# Side-chain replacements in a minibinder against a DUF4286 protein

The surface covered by this 94-residue minibinder consists of one face of a helix, the glycine-containing loop after it and a neighbouring strand. It belongs to a DUF4286 domain-containing protein from Pseudomonadota, and the sequence shown may be just one domain of that protein.

Target sequence: MSAPRADTAGDVAGAIYEVNLDLDAAIADDYLAWLREHIAQICALPGFLGATLHLVADPLAEPGRRALCVQYRLRDQAALDDYLRDHAPRLRADGMARFGGKFSASRRILHPIAN

Starting binder: SVEEEIDKLYKKAEKVAKKYVEAYYSGKASSNVFKELEKQLAEIRKQLVKLAKENGVKLPVYHFEFKGETYYIVVDDSLQLFNDNGKLLAEVKQ

Predicted complex (target, then binder):
């Protein structure tokens, strides 16, 4: 069984920063428009390789809610630590100002393991 | 400078907010504790809004560290206190 290795695929992520978002459905379209710009700002920072934004297909969100998941790809854990220390509070503050009380977030950090 | 005065007021709000956070997560604080802390936050909000309006500046979102977590103070029509996951812990107006 063979899987791509990080060093054979170019900019392969050493860490994935996964943000799961539970939104009030009433603001979900506005939130999504803002979130696309928010992701672009984050991905312009040092150590980010990109991000993928998902609708959560299963489990389905509860009535009146919308579920999104963003997976940011970082070079390594050290780059993620730099982001969390140097940028995250400021960038999260913008979301709080716009949508506070109408969303919640949960977060995981994933590291690849060899297959 | 006006930036320094805003920062001083936010630092006062931070001290009150830390007490609010402790009360909130203790699960045992009385409603009178929250009401007193909210009154203090409301007064600071009034001062921040007045200072910002008089000087034609926008109030930045303020964040602070407490017990290993980041909290956020947003001031506009109200003063709102959020935890790092977007949960509204306090909202005060007037």
């Amino acid at each position: 069984m063979s899987a791509p290795r990080a060093d054979t695929a170019g900019d392969v992520a050493g860490a994935i920063y996964e943000v799961n978002l539970d939104l009030d459905a009433a603001i979900a379209d506005d939130y999504l428009a803002w979130l696309r710009e928010h992701i672009a700002q984050i991905c312009a920072l040092p150590g980010f390789l990109g991000a993928t934004l998902h609708l959560v297909a299963d489990p389905l969100a509860e009535p009146g809610r919308r579920a999104l998941c963003v997976q940011y790809r970082l070079r390594d854990q050290a780059a993620l630590d730099d982001y969390l220390r140097d940028h995250a509070p400021r960038l999260r503050a913008d979301g709080m100002a716009r949508f506070g009380g109408k969303f919640s977030a949960s977060r995981r950090i994933l590291h690849p393991i060899a297959n | 400078s006006v930036e320094e005065e805003i920062d001083k007021l936010y630092k006062k709000a931070e001290k009150v907010a830390k007490k609010y956070v402790e009360a909130y997560y203790s699960g045992k604080a009385s409603s009178n504790v929250f009401k007193e802390l909210e009154k203090q936050l409301a007064e600071i909000r009034k001062q921040l809004v007045k200072l910002a309006k008089e000087n034609g500046v926008k109030l930045p979102v303020y964040h602070f560290e407490f017990k290993g977590e980041t909290y956020y103070i947003v001031v506009d029509d109200s003063l709102q206190l959020f935890n790092d996951n977007g949960k509204l812990l306090a909202e005060v107006k007037q």

In the starting model, the binder's strands lay across target helix residues P89, R92, A93, M96 and A97 and reached target G100, while a binder loop met target A105 and R107. All structures here were predicted, and every verdict on binding was computed from them rather than measured.

Each mutant was compared with the parent, meaning the best design up to that point. Residues belong to the binder unless labelled as the target's.

## 1. Y72I

Y72I, in the second strand, was expected to be a much weaker binder. The tyrosine had rested against target P89, R92, A93 and M96, and with isoleucine the complex could not be modelled confidently. A short, branched side chain probably could not span the helix as the ring did. Tyrosine stayed.

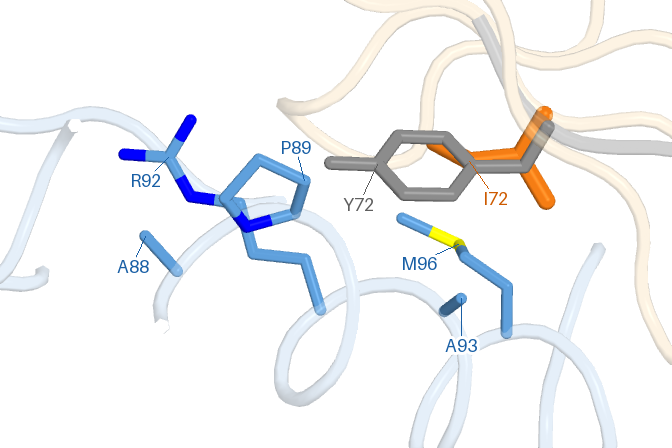
Y72I, with the old side chain in gray, the new one in orange and target A88, P89, R92, A93 and M96 in blue. In every panel, a dashed line is a polar contact in that particular model; the text follows the consensus of the predictions, so the two can differ.

## 2. F82V

The predicted effect of F82V, in the third strand, was strongly negative. Phenylalanine had covered target M96 and G100, where the helix gives way to the loop, whereas the valine mutant had no reliable placement on the target. Valine is also hydrophobic, so insufficient reach was a plausible cause. The parent was kept.

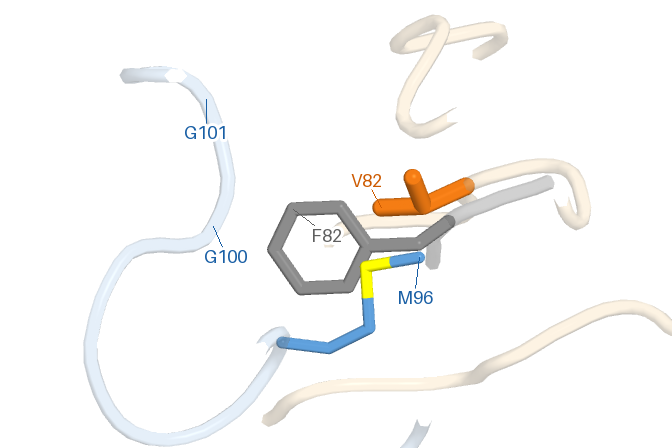
F82V beside target M96, G100 and G101.

## 3. Q80R

With Q80R, also in the third strand, the design was expected to be a stronger binder. Glutamine had made no lasting contact, but arginine formed a hydrogen bond to the backbone of target G100. Its length and hydrogen-bond donors likely suited a glycine-containing loop, where backbone carbonyls tend to be accessible. This mutant became the parent.

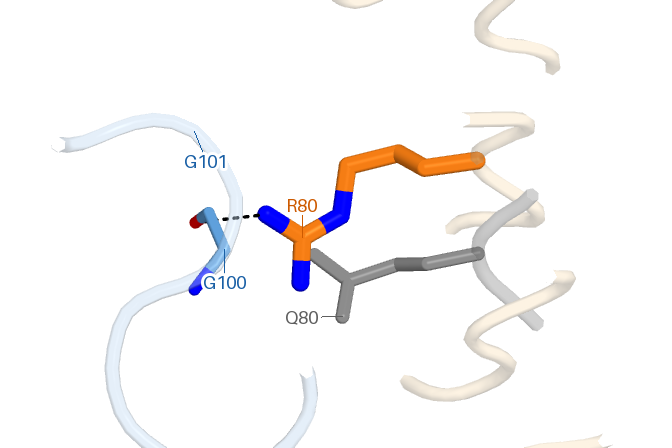
Q80R with target G100 and G101.

## 4. E65N

E65N, in the first strand, left predicted binding about the same. Glutamate had only grazed target P89, and asparagine had no consistent partner. So marginal a contact apparently contributed little, and the replacement was not kept.

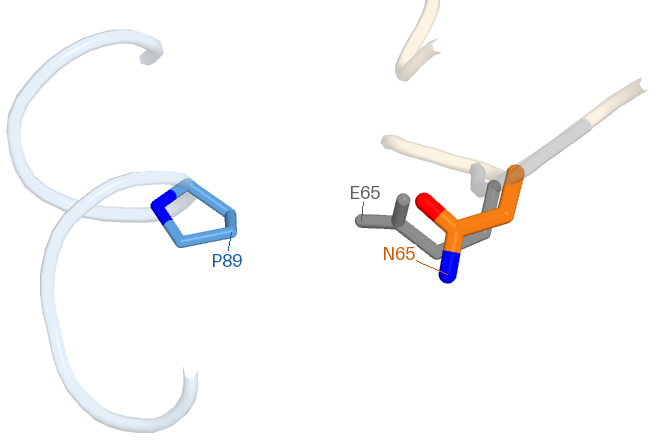
E65N near target P89.

## 5. K93P

The predicted effect of K93P was neutral. Neither lysine nor proline engaged the target from this loop position near the C-terminus, where a more constrained backbone seemed to be tolerated. The parent stood.

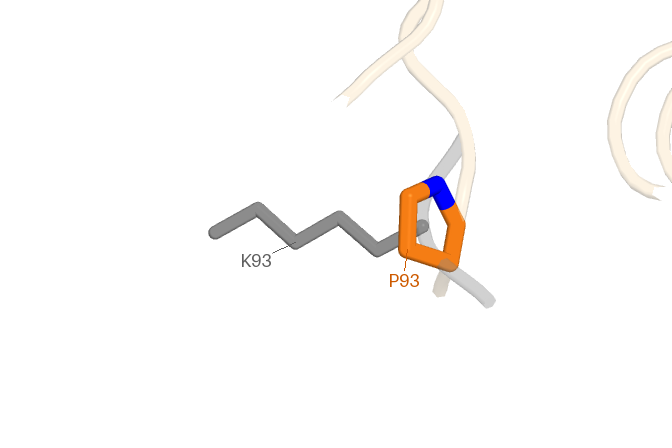
K93P, with no target residue close enough to draw.

## 6. Y72L

Y72L was expected to give a far weaker binder and was dropped. In the parent, the ring lay on target R92, A93 and M96, but leucine yielded no convincing bound arrangement. Leucine branches farther from the backbone than isoleucine, so their shared result suggested that the problem was losing tyrosine's broad ring, its hydroxyl or both.

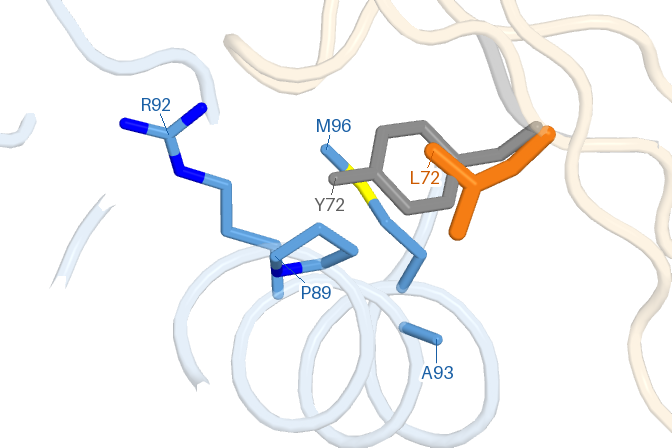
Y72L facing target P89, R92, A93 and M96.

## 7. D84E

D84E, in the loop after the third strand, made no appreciable difference to predicted binding. Glutamate preserved the salt bridge with target R92 and the hydrogen bond from its own backbone to target R107. Packing against target R92 was lost, while Y72 gained a hydrogen bond to the backbone of target P89. Either acid seemed able to provide the charge pairing, and aspartate remained.

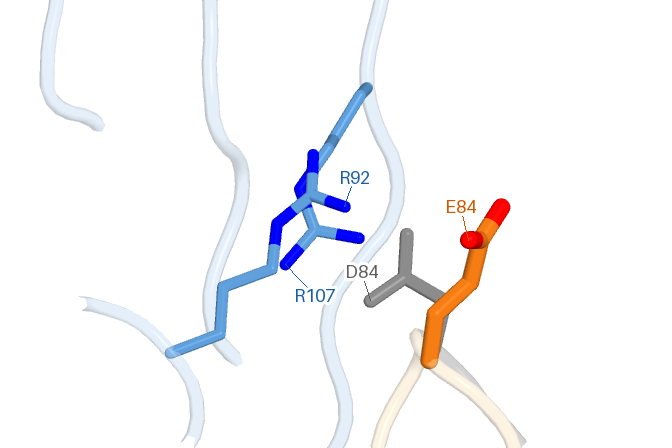
D84E alongside target R92 and R107.

## 8. G86Y

For G86Y, in the same loop, the predicted effect was large and negative. Glycine had just brushed target M96 and F103, whereas tyrosine pressed against target R92, M96, F103 and A105. The added contacts did not explain the result. Perhaps the loop needed a conformation easiest for glycine, or the ring crowded the interface. Glycine was retained.

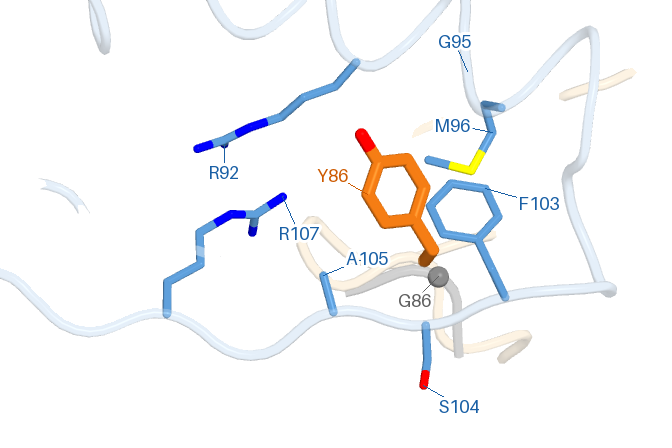
G86Y among target R92, M96, F103, A105 and their neighbours.

## 9. F82L

F82L had a positive predicted effect and was carried forward with Q80R. Leucine maintained the packing against target M96 and G100 but gave up phenylalanine's contact with target G101. Meanwhile, G86 formed a backbone-to-backbone hydrogen bond with target G101, and R80 gained a hydrogen bond to the backbone of target A97.

Together with the valine result, this suggested a preferred size. Leucine may have been long enough to reach the methionine, yet compact enough to let its neighbours settle against the target's backbone.

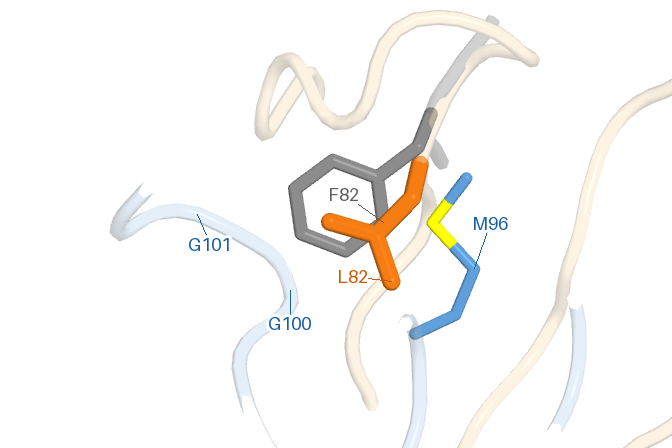
F82L next to target M96, G100 and G101.

## 10. R80S

The R80S mutant was expected to be a much weaker binder. Arginine's hydrogen bonds to the backbone of target A97 and G100 disappeared, and serine made no persistent contact in their place. Like the original glutamine, serine can donate a hydrogen bond, but both presumably lacked the reach needed here. Arginine stayed.

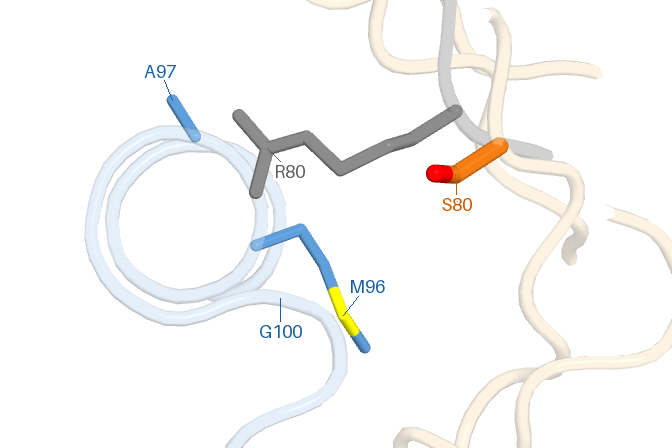
R80S with target M96, A97 and G100.

## 11. A42S

Predicted binding was essentially unchanged by A42S. This position in the second helix was off the interface with either residue, so the added hydroxyl had no target partner. It was not adopted.

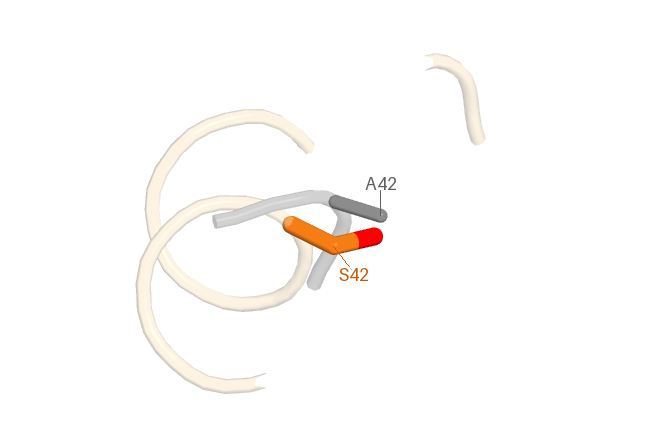
A42S, with no target residue near enough to appear.

## 12. H63I

A stronger binder was expected from H63I, in the first strand. Histidine had leaned on target P89, and isoleucine extended that packing to target A93. Proline and alanine offer a compact nonpolar patch, which probably suited a branched hydrocarbon better than a polar imidazole. H63I joined Q80R/F82L in the parent.

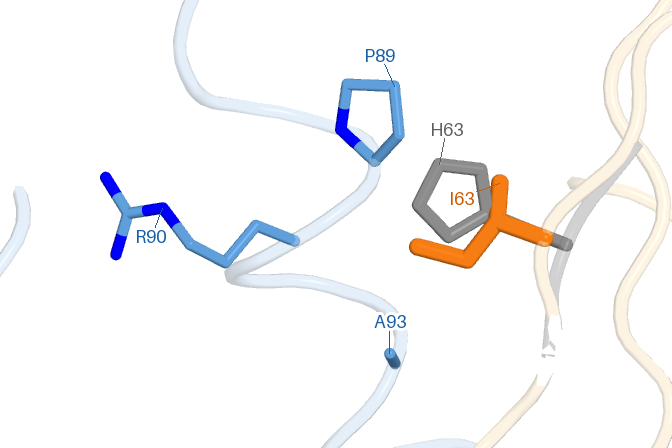
H63I opposite target P89, R90 and A93.

## 13. N85R

The loop replacement N85R came out neutral in the prediction. Arginine kept asparagine's backbone hydrogen bond and packing with target A105 but lost its hydrogen bond to target R107.

Elsewhere, D84 gained a salt bridge with target R107, and Y72 a hydrogen bond to the backbone of target P89. Packing was lost between I63 and target A93, and between D84 and target R92. These shifts may have cancelled out, and the parent was kept.

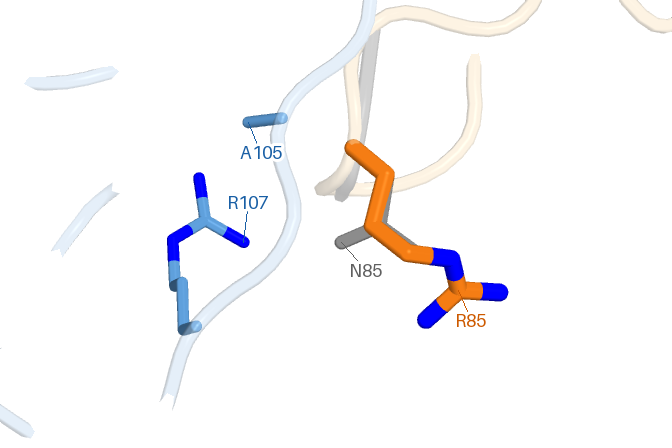
N85R beside target A105 and R107.

## 14. N85D

N85D was expected to bind about as well as the parent and was not kept. Aspartate made a salt bridge with target R107 in place of asparagine's hydrogen bond and no longer packed against target A105. The backbone hydrogen bond with target A105 survived. Since neutral, positive and negative side chains fared alike, that backbone pairing may have been this position's main contribution.

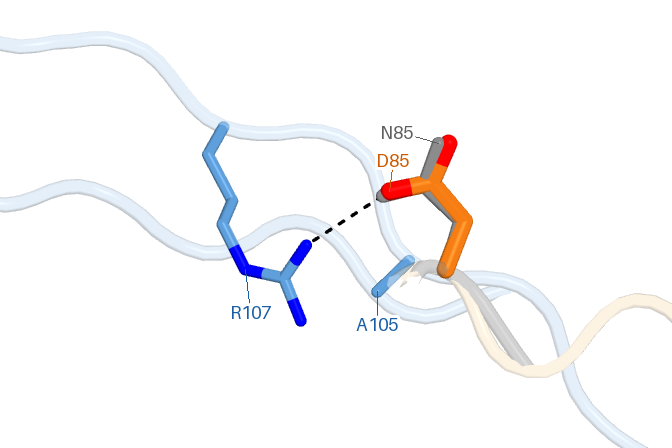
N85D with target A105 and R107.

## 15. G56D

G56D had a negligible predicted effect. Neither residue held a contact with the target, and this loop evidently accepted a charged side chain in place of glycine. The parent continued unchanged.

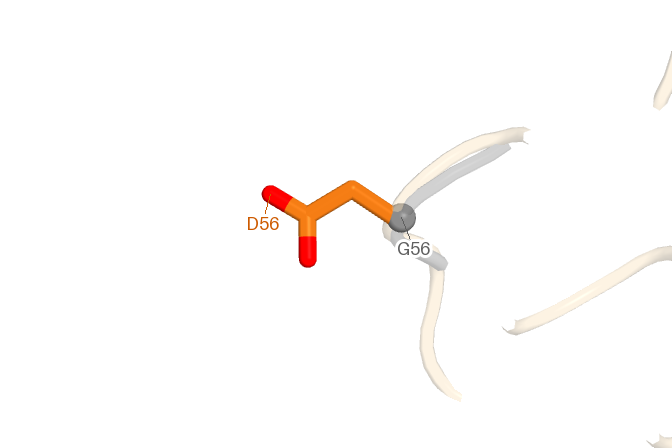
G56D, with no target residue within drawing range.

## 16. E3K

Reversing a charge in the first helix with E3K left expected binding much as before. Both glutamate and lysine stayed clear of the target, which likely explained the indifference. Glutamate remained.

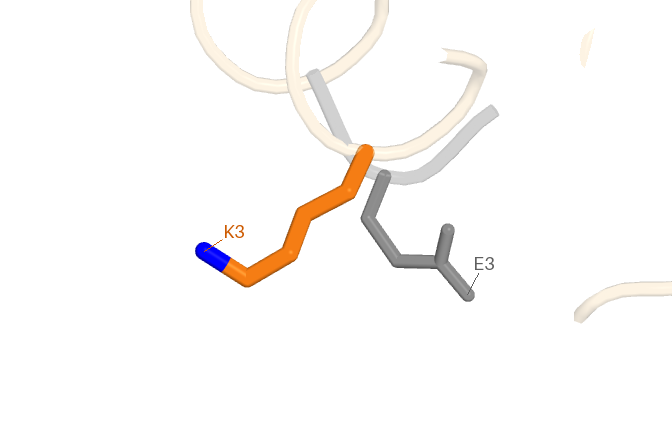
E3K, too far from the target for any of its residues to be shown.

## 17. F66H

The prediction for F66H was neither clearly positive nor clearly negative. Although this position shared the first strand with I63, neither ring made a stable contact with the target. Lying on a binding strand did not make it an interface residue, and the replacement was set aside.

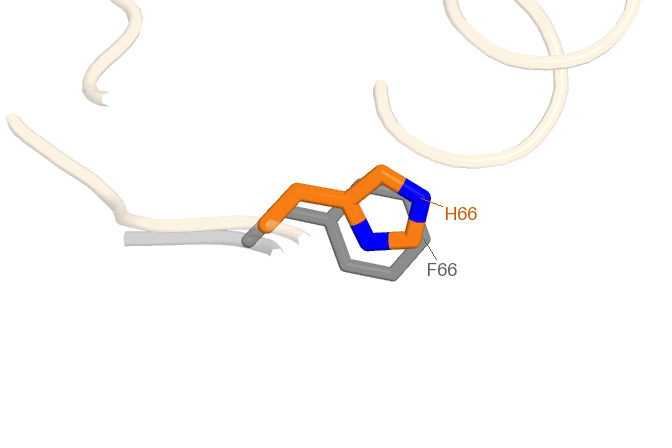
F66H, with no target residue nearby to display.

## 18. Y72P

Y72P was expected to be a far weaker binder and was discarded. Tyrosine had spanned target P89, R92, A93 and M96, and with proline no dependable binding mode emerged. Proline lacks a backbone NH and may have disturbed the strand, but isoleucine and leucine also fared badly, making the missing tyrosine the simplest common explanation.

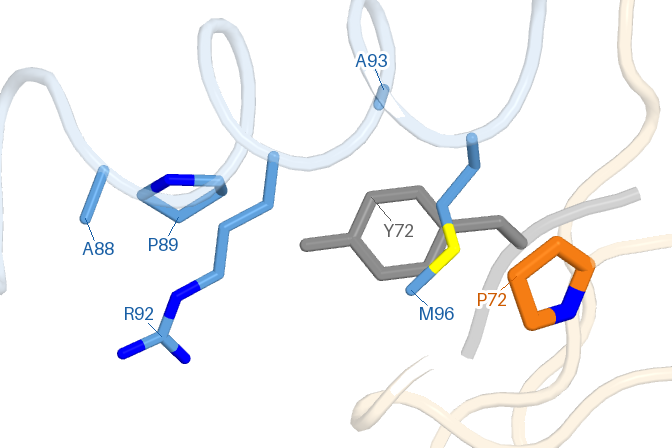
Y72P facing target A88, P89, R92, A93 and M96.

## The best design and what this target wants

The best design carried H63I/Q80R/F82L. It had a confidently modelled interface and was expected to be a much stronger binder than the start.

Final binder: SVEEEIDKLYKKAEKVAKKYVEAYYSGKASSNVFKELEKQLAEIRKQLVKLAKENGVKLPVYIFEFKGETYYIVVDDSLRLLNDNGKLLAEVKQ

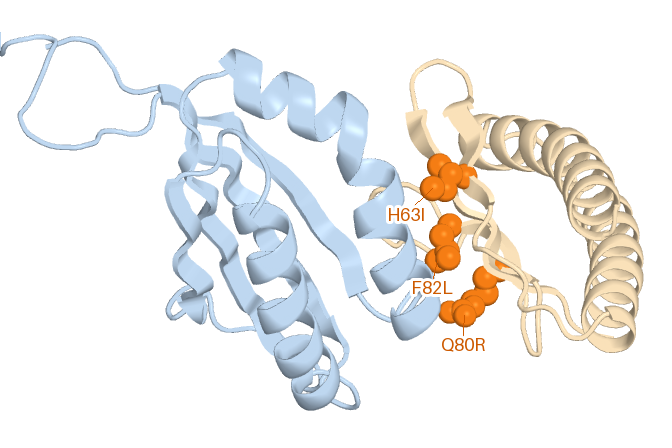
The final complex, with the target in pale blue, the binder in pale orange and side chains that differ from the start as orange spheres.

The predictions favored a largely nonpolar sheet face over the target helix, centred on Y72. Isoleucine at 63 suited target P89 and A93, and medium-sized leucine at 82 suited target M96 and G100. V61, T70 and V74 completed this face, though their preferences were not tested.

Around that core, the models favored a long hydrogen-bond donor, arginine, at 80 to reach the backbone of target A97 and G100, and glycine at 86 beside target G101. Either acid served at 84 opposite target R92, while position 85 paired with the backbone of target A105 whatever its charge.

The replacements to avoid, according to the predictions, were aliphatic residues or proline at 72, short side chains such as serine at 80 or valine at 82, and a bulky ring such as tyrosine at 86.